# Nanobody variants against carbonic anhydrase

Target, carbonic anhydrase: MNLEDYAEGNQLFKSYFKKNKESLLKLVTSGQSPKALFIGCSDSRVIPDLMVQSDPGDLFVIRNVGNFVPPYKPDEDFHATASGIEYAVSILKVKEVIICGHTHCGACSSLYEEIDDPSLIHTKKWLELGKSAKTSAILSLGVNAPKEELLRLTEKLSIMKQIDNLLTYPIIKARFEAGTLSIHGWYYDIETGNIDYYNAETCEFLPLKDLVQTSDNL

Starting nanobody, numbered sequentially along the chain: EVQLVESGGGLVQPGGSLTLSCAASGFTVSDYVNAWYRQAPGKKRELVAGILTTRWPIYMDSVKGRFTISRDNAKNSVYLQMNSLRAEDTAVYYCATVSDPPGSPSIELNYLWGQGTLVTVSS

Folding the sequences together gives this model.
């Protein structure tokens, strides 16, 4: 894809803008009021708004390698993920946080590979946030389990670890305990387009289409 | 000093219950994967339960529904609640922390073991 392709794509997008102009301009006059913070992977096959057919203004989206959430660390350094979480929750006052992992996650598969490339120093450190999920997958399935099964379980366990890390944030913990914020773990299948959600009552991922029949989240 | 110390073992009748405790010192237990293993006389040590997050614990099939693993971060401790005990549950129970060695591309795991606590299920 070259620059002319991007320019042509933007011209096609303006047709969408024209058809939806009233609702889009309302977002300017009223400001954004998203219902949910969506934390997803930067994987180019994962497109949050497309996956759920949301409109502009519906989701506040954070993306990173591996859909990871670092634990809360008030060290006054620059923290893109932490600042996005705080902005969505404290300023925009979203009612939902979704951590969405996916099948065939490059970050999770990289946990099983040696990274000694000096150009990847930050990537190597960042991937540490998934290591305990790898350890737990191996404990659950055994060292001789097929790699494909290890990877799929690692991806799911990582979502749950990132939720634990999210709960180390004081504002998240406070609103979750007060019942004013719901936290969701989603698992997107890039081969089918299906989303599963984590059901805390059964401790398993279940089809998202069944969520209307389940009142509890996390 | 980094260590794990188990307690709570003992003699119990079939159908009874015990709670095992594992106190960690010198490190934060929630930074690692925590597990309970057991070793019956003449048998190899086997995984009983594991915990990365309380929302998705891991159990061997024979204990699922009877045993519950949990973690108390304030007390830096891991627990194993054992209900409906059977004679086959008789073993020395070990607490472990499990990690992935730095720089290893394989699926090798590193373990820190406690000293163990004996559970005997007998009439």
């Amino acid at each position: 894809m070259n620059l002319e392709d991007y320019a042509e794509g933007n011209q096609l997008f303006k047709s969408y803008f024209k058809k939806n102009k009233e609702s889009l301009l309302k977002l300017v006059t009223s400001g954004q009021s998203p219902k949910a913070l969506f934390i997803g992977c930067s994987d180019s096959r994962v497109i949050p708004d497309l996956m759920v057919q949301s409109d502009p203004g519906d989701l506040f989206v954070i993306r990173n390698v591996g859909n990871f959430v670092p634990p809360y660390k008030p060290d006054e350094d620059f923290h893109a993920t932490a600042s996005g979480i705080e902005y969505a929750v404290s300023i925009l006052k979203v009612k939902e946080v979704i951590i969405c992992g996916h099948t065939h996650c490059g970050a999770c598969s990289s946990l099983y590979e040696e990274i000694d490339d000096p150009s990847l120093i930050h990537t190597k450190k960042w991937l540490e946030l998934g290591k305990s999920a790898k350890t737990s997958a191996i404990l659950s399935l055994g060292v001789n389990a097929p790699k494909e099964e290890l990877l799929r379980l690692t991806e799911k366990l990582s979502i749950m670890k990132q939720i634990d890390n999210l709960l180390t944030y004081p504002i998240i913990k406070a609103r979750f305990e007060a019942g004013t914020l719901s936290i969701h773990g989603w698992y997107y299948d890039i081969e089918t387009g299906n989303i599963d959600y984590y059901n805390a009552e059964t401790c398993e991922f279940l089809p998202l289409k069944d969520l209307v029949q389940t009142s509890d989240n996390l | 000093e980094v260590q794990l110390v188990e307690s709570g073992g003992g003699l119990v009748q079939p159908g009874g219950s015990l709670t095992l405790s594992c106190a960690a010192s010198g490190f934060t237990v929630s930074d690692y994967v925590n597990a309970w293993y057991r070793q019956a006389p003449g048998k190899k040590r086997e995984l009983v339960a594991g915990i990365l997050t309380t929302r998705w614990p891991i159990y061997m099939d024979s204990v699922k529904g009877r045993f519950t693993i949990s973690r108390d971060n304030a007390k830096n401790s891991v627990y194993l609640q054992m209900n409906s005990l059977r004679a086959e549950d008789t073993a020395v129970y070990y607490c472990a922390t499990v990690s992935d060695p730095p720089g290893s591309p394989s699926i090798e795991l590193n373990y820190l073991w406690g000293q163990g606590t004996l559970v005997t299920v007998s009439s």

The structures and binding effects described here were predicted by computation, not measured.

## CDR2 and the neighbouring CDR1

Round 1 tried T53K in the binder's CDR2, and by the model the variant was far less likely to bind than the start. T53 had formed a hydrogen bond with target D164, but with lysine the nanobody could not be placed reliably. A positive charge might seem suited to an aspartate, so lysine's length may have been the problem. Threonine stayed.

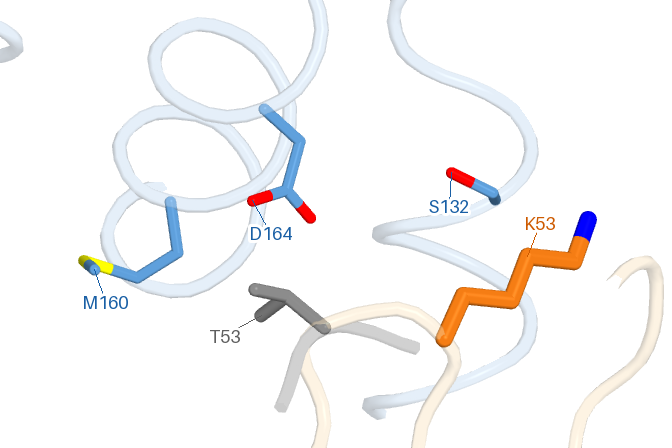
Close-up of T53K with target S132, M160 and D164, showing the old side chain in gray, the new one in orange and target residues in blue. The close-ups each come from a single predicted structure, whose polar contacts are dashed; a bond that most other predictions lack is treated as absent in the text.

In round 2, V33M in CDR1 lowered the modelled likelihood of binding. Valine had rested against S132, T135, S136 and L139 on a target helix, and methionine kept all but S132. Binder L52 also lost target L157, while binder S104 gained a backbone hydrogen bond to target K134. The longer side chain perhaps disturbed a close fit, and it was not kept.

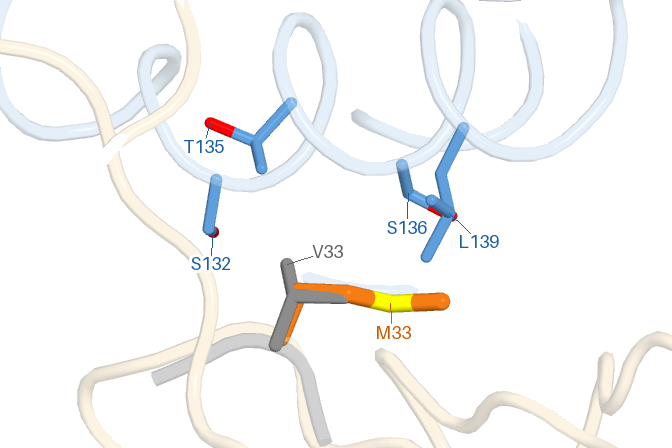
V33M beside target S132, T135, S136 and L139.

Round 3 combined S30K in CDR1 with I58L in CDR2, leaving the design about as likely to bind, by the model. Binder residue 30 went from grazing target K161 to making a backbone hydrogen bond with it. Residue 58 kept target S140 and traded S136 for L139, and packing against target Y198 passed from binder R55 to W56. The changes may have been neutral or may have offset each other. Neither was carried forward.

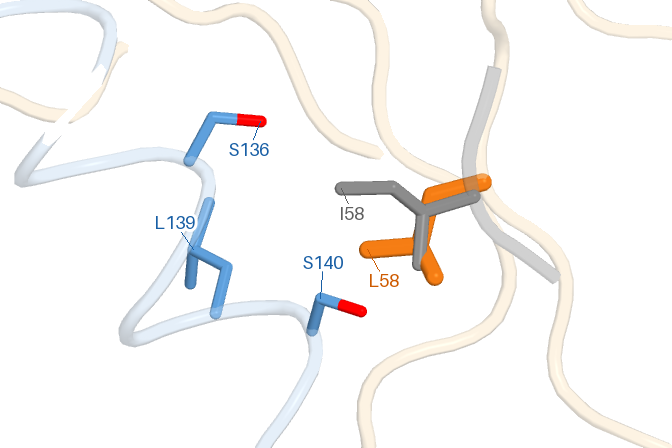
I58L with target S136, L139 and S140.

R55K, in CDR2, made little difference to predicted binding in round 4. Lysine preserved the packing against target M160 and Y198 and the backbone hydrogen bond to Y198, but gave up arginine's salt bridge with D164. In CDR3, S106 lost its bond to target K134 and L109 lost contact with target T135. The salt bridge thus appeared dispensable, though with nothing gained, R55 remained.

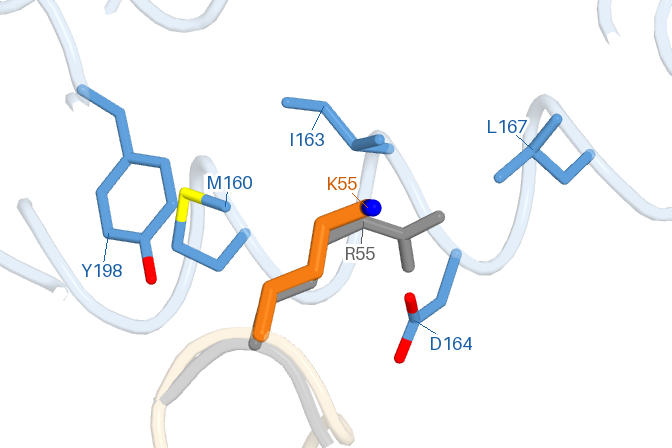
R55K among target M160, I163, D164, L167 and Y198.

Round 5 made the CDR2 change W56I, which the model judged less likely to bind. Tryptophan had spanned target L153, K156, L157 and M160 on a helix and F205 on a strand, whereas isoleucine reached only M160. Binder V33 and L52 also drew away from target S132, although D100 gained a backbone hydrogen bond to target T135. A compact hydrophobic side chain apparently could not replace the broad ring, and the start remained the best design so far.

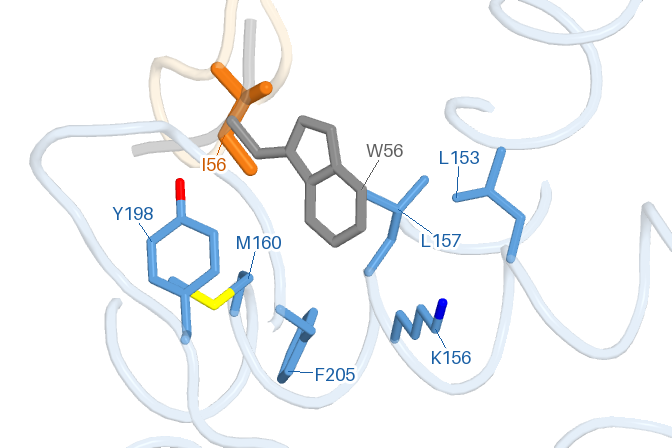
W56I with target L153, K156, L157, M160, Y198 and F205.

## CDR3 and the target surface around T135 and E114

With L109W in round 6, binding became far less likely, by the model. This CDR3 leucine had sat against target T135, I138 and L139, a largely nonpolar helix face well suited to an aliphatic side chain. The variant gave no dependable binding geometry, so crowding by the larger ring is only a plausible explanation. Leucine was retained.

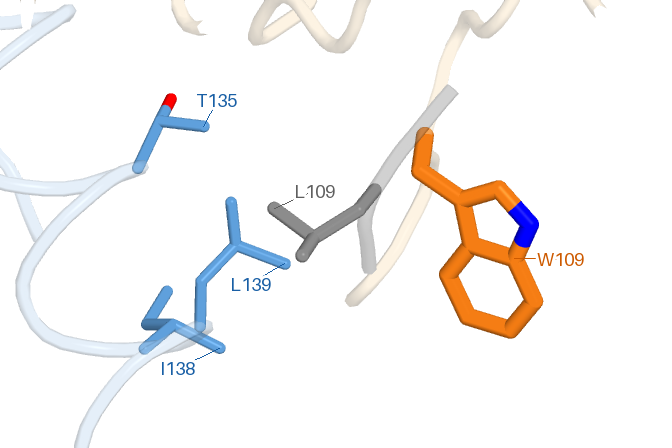
L109W laid onto the earlier design's pose, with target T135, I138 and L139.

Round 7 introduced P105A in CDR3, and the model found the design more likely to bind. Proline had touched E114 in a target loop, and alanine touched the adjacent E113. Binder S104 gained a backbone hydrogen bond to target K134, while binder V98 lost target L139. Removing the proline ring may have let CDR3 settle more comfortably. This variant became the best design so far.

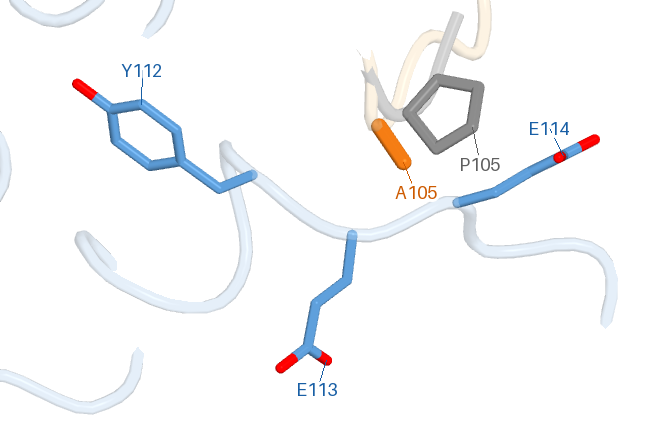
P105A next to target Y112, E113 and E114.

## CDR2 and the target helix around M160

In round 8, W56T left the design far less likely to bind than the P105A variant, by the model. Threonine made no lasting contact with the target, abandoning the patch that tryptophan had covered. Neighbouring R55 lost its packing against target M160 and its backbone bond to Y198, which suggested that the ring also steadied this stretch of CDR2. New contacts from binder T54 to target K161 and binder I58 to target L139 did not compensate, and the change was dropped.

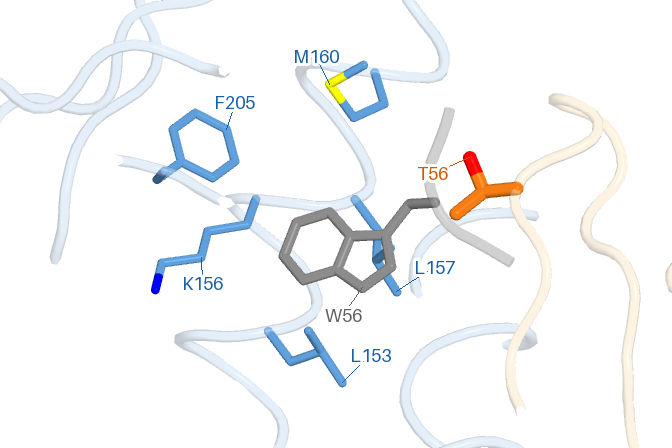
W56T with target L153, K156, L157, M160 and F205.

Round 9 paired L52Y in CDR2 with S106W in CDR3, and the predicted chance of binding fell. Tyrosine met the same target residues as leucine: S132, A133, S136, L157 and K161. W106 kept the backbone hydrogen bond to target K134 and added packing against Y112 and K147. However, binder S104 lost its bond to K134, and binder L109 lost target L139. Either bulky ring could have shifted the loops, so the cost could not be assigned to one. Both were set aside.

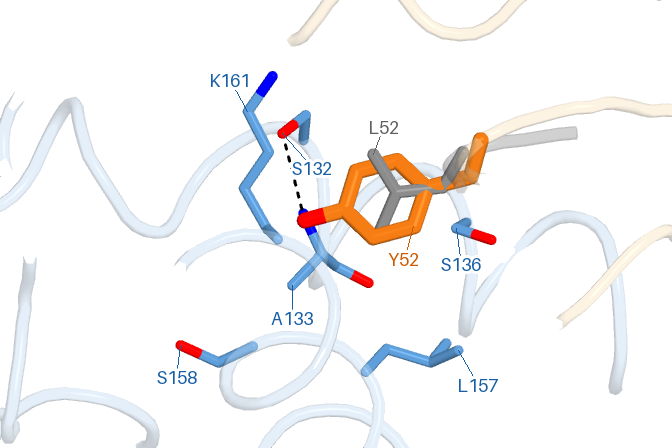
L52Y among target S132, A133, S136, L157, S158 and K161.

W56L followed in round 10 and was far less likely to bind, according to the model. Leucine held only target M160, and binder R55 again lost its contact with M160 and its backbone bond to target Y198. Taken with isoleucine and threonine, this pointed to a need for tryptophan's size and flat shape, beyond hydrophobicity alone. W56 stayed.

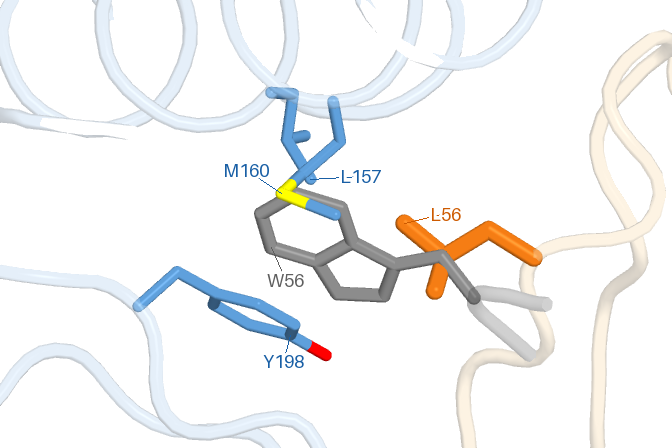
W56L with the old binder laid onto the new pose, showing target L157, M160 and Y198.

Round 11 tested T53A, which raised the modelled likelihood of binding. Alanine gave up the hydrogen bond to target D164, stayed against M160 and added K161. Nearby, binder L52 gained a backbone hydrogen bond to K161 and contact with target S140, and W56 reached target Y198. Binder V33 lost target S132, and framework L47 lost target L139. Set beside the lysine result, this suggested that a small residue let CDR2 sit more snugly against the helix. T53A joined P105A in the best design so far.

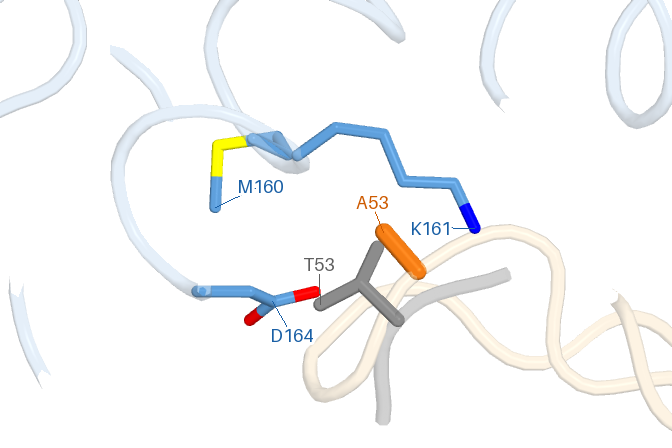
T53A facing target M160, K161 and D164.

## CDR3 and CDR2 along the target's K134–S140 helix

In round 12, the CDR3 change D100V left the modelled chance of binding about where it was. Valine preserved aspartate's backbone hydrogen bond to target T135 and added packing against K134, T135 and I138. Binder S104 and A105 gained hydrogen bonds to target E114, and L47 regained target L139. The contacts did not explain why these additions brought no benefit. D100 was retained.

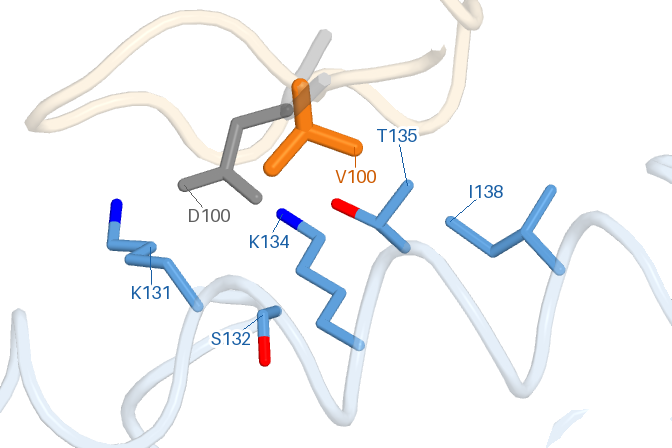
D100V with target K131, S132, K134, T135 and I138.

Round 13 brought together P57L in CDR2 and S106Q in CDR3, and the result was more likely to bind, by the model. Both positions loosened their own contacts: L57 only brushed target C203, where proline had packed, and Q106 skimmed target K134 without serine's backbone hydrogen bond. Elsewhere, binder L47 and L52 gained target L139, and binder I107 reached target L150. The benefit may have come indirectly through this hydrophobic packing, but neither change was tested alone. Both entered the best design so far.

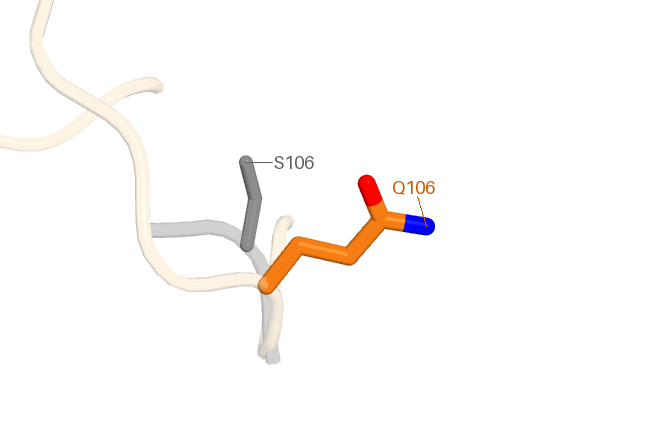
S106Q, with no target residue near enough to be drawn.

The model rated L52W, the CDR2 change in round 14, far less likely to bind. Leucine had bridged two target helices, touching S136, L139 and L157 and forming backbone hydrogen bonds with S136 and K161. Tryptophan kept only the packing against S136 and L139. Binder A53 also lost target K161, and W56 lost target K156, as though the ring had levered CDR2 off that helix. The change was discarded.

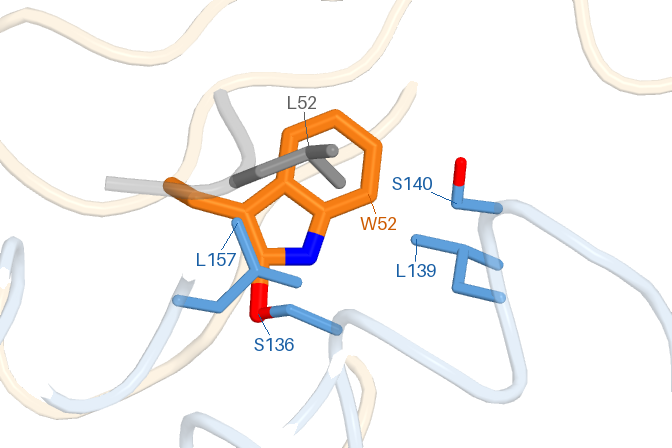
L52W beside target S136, L139, S140 and L157.

Round 15 tried A105G in CDR3, and binding was about as likely as before, by the model. Alanine had rested against target E113 and E114, while glycine made only glancing contact with that region and with K134. The methyl group therefore seemed to matter little, which fitted the idea that the earlier gain came from removing proline. Alanine was kept.

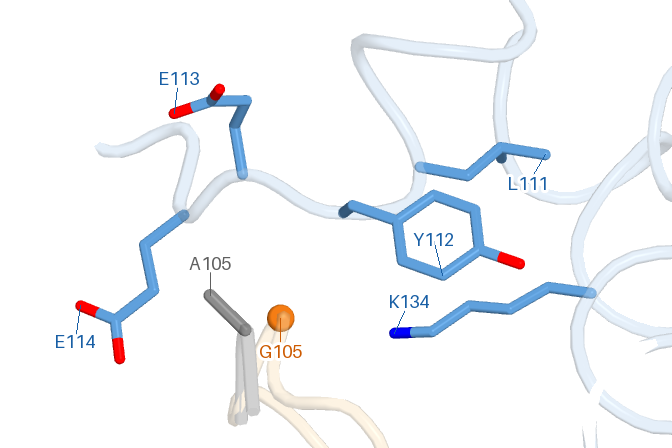
A105G with target L111, Y112, E113, E114 and K134.

In round 16, L52T made predicted binding far less likely. Where leucine had linked target S136 and L139 to L157, threonine yielded no trustworthy arrangement of the complex. It was probably too short and polar to fill the space between the helices, just as the aromatic replacements may have been too large. Leucine stayed.

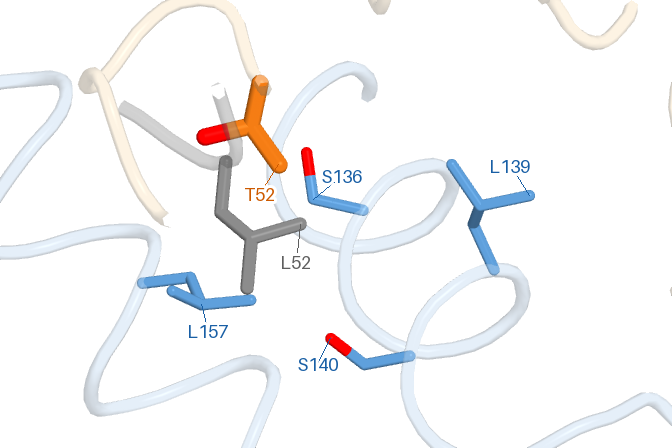
L52T with target S136, L139, S140 and L157.

## The interface as a whole

The best design overall came from round 13 and carried T53A, P57L, P105A and S106Q. By the model it was far more likely to bind than the start, and its interface was predicted with confidence.

Its sequence: EVQLVESGGGLVQPGGSLTLSCAASGFTVSDYVNAWYRQAPGKKRELVAGILATRWLIYMDSVKGRFTISRDNAKNSVYLQMNSLRAEDTAVYYCATVSDPPGSAQIELNYLWGQGTLVTVSS

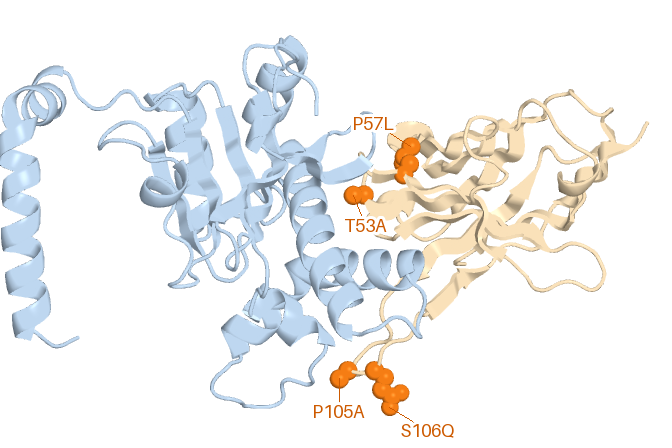
The whole final complex, with the target in pale blue, the binder in pale orange and side chains that differ from the start as orange spheres.

The predictions favored a binder anchored by CDR2, with tryptophan at 56 covering target L153, K156, L157, M160, Y198 and F205. They preferred a medium-sized hydrophobic residue, leucine, at binder position 52 and a small one, alanine, at 53. Position 55 accepted arginine or lysine, both keeping a backbone hydrogen bond to target Y198, and in the final design binder T54 supplied the hydrogen bonds to target D164.

Along the target helix bearing T135, I138 and L139, the model favored modest aliphatic side chains on the binder: valine at 33 and leucine at 109. Binder I107 extended the hydrophobic contact but was never varied. Alanine or glycine suited position 105 better than proline, and L57 and Q106 were supported only as a pair.

The changes to avoid, on these predictions, were shrinking W56, making L52 much larger or small and polar, placing lysine at 53, and enlarging V33 or L109. Extra contacts alone were a poor guide to predicted binding, which seemed to depend more on side chains of the right size at these positions.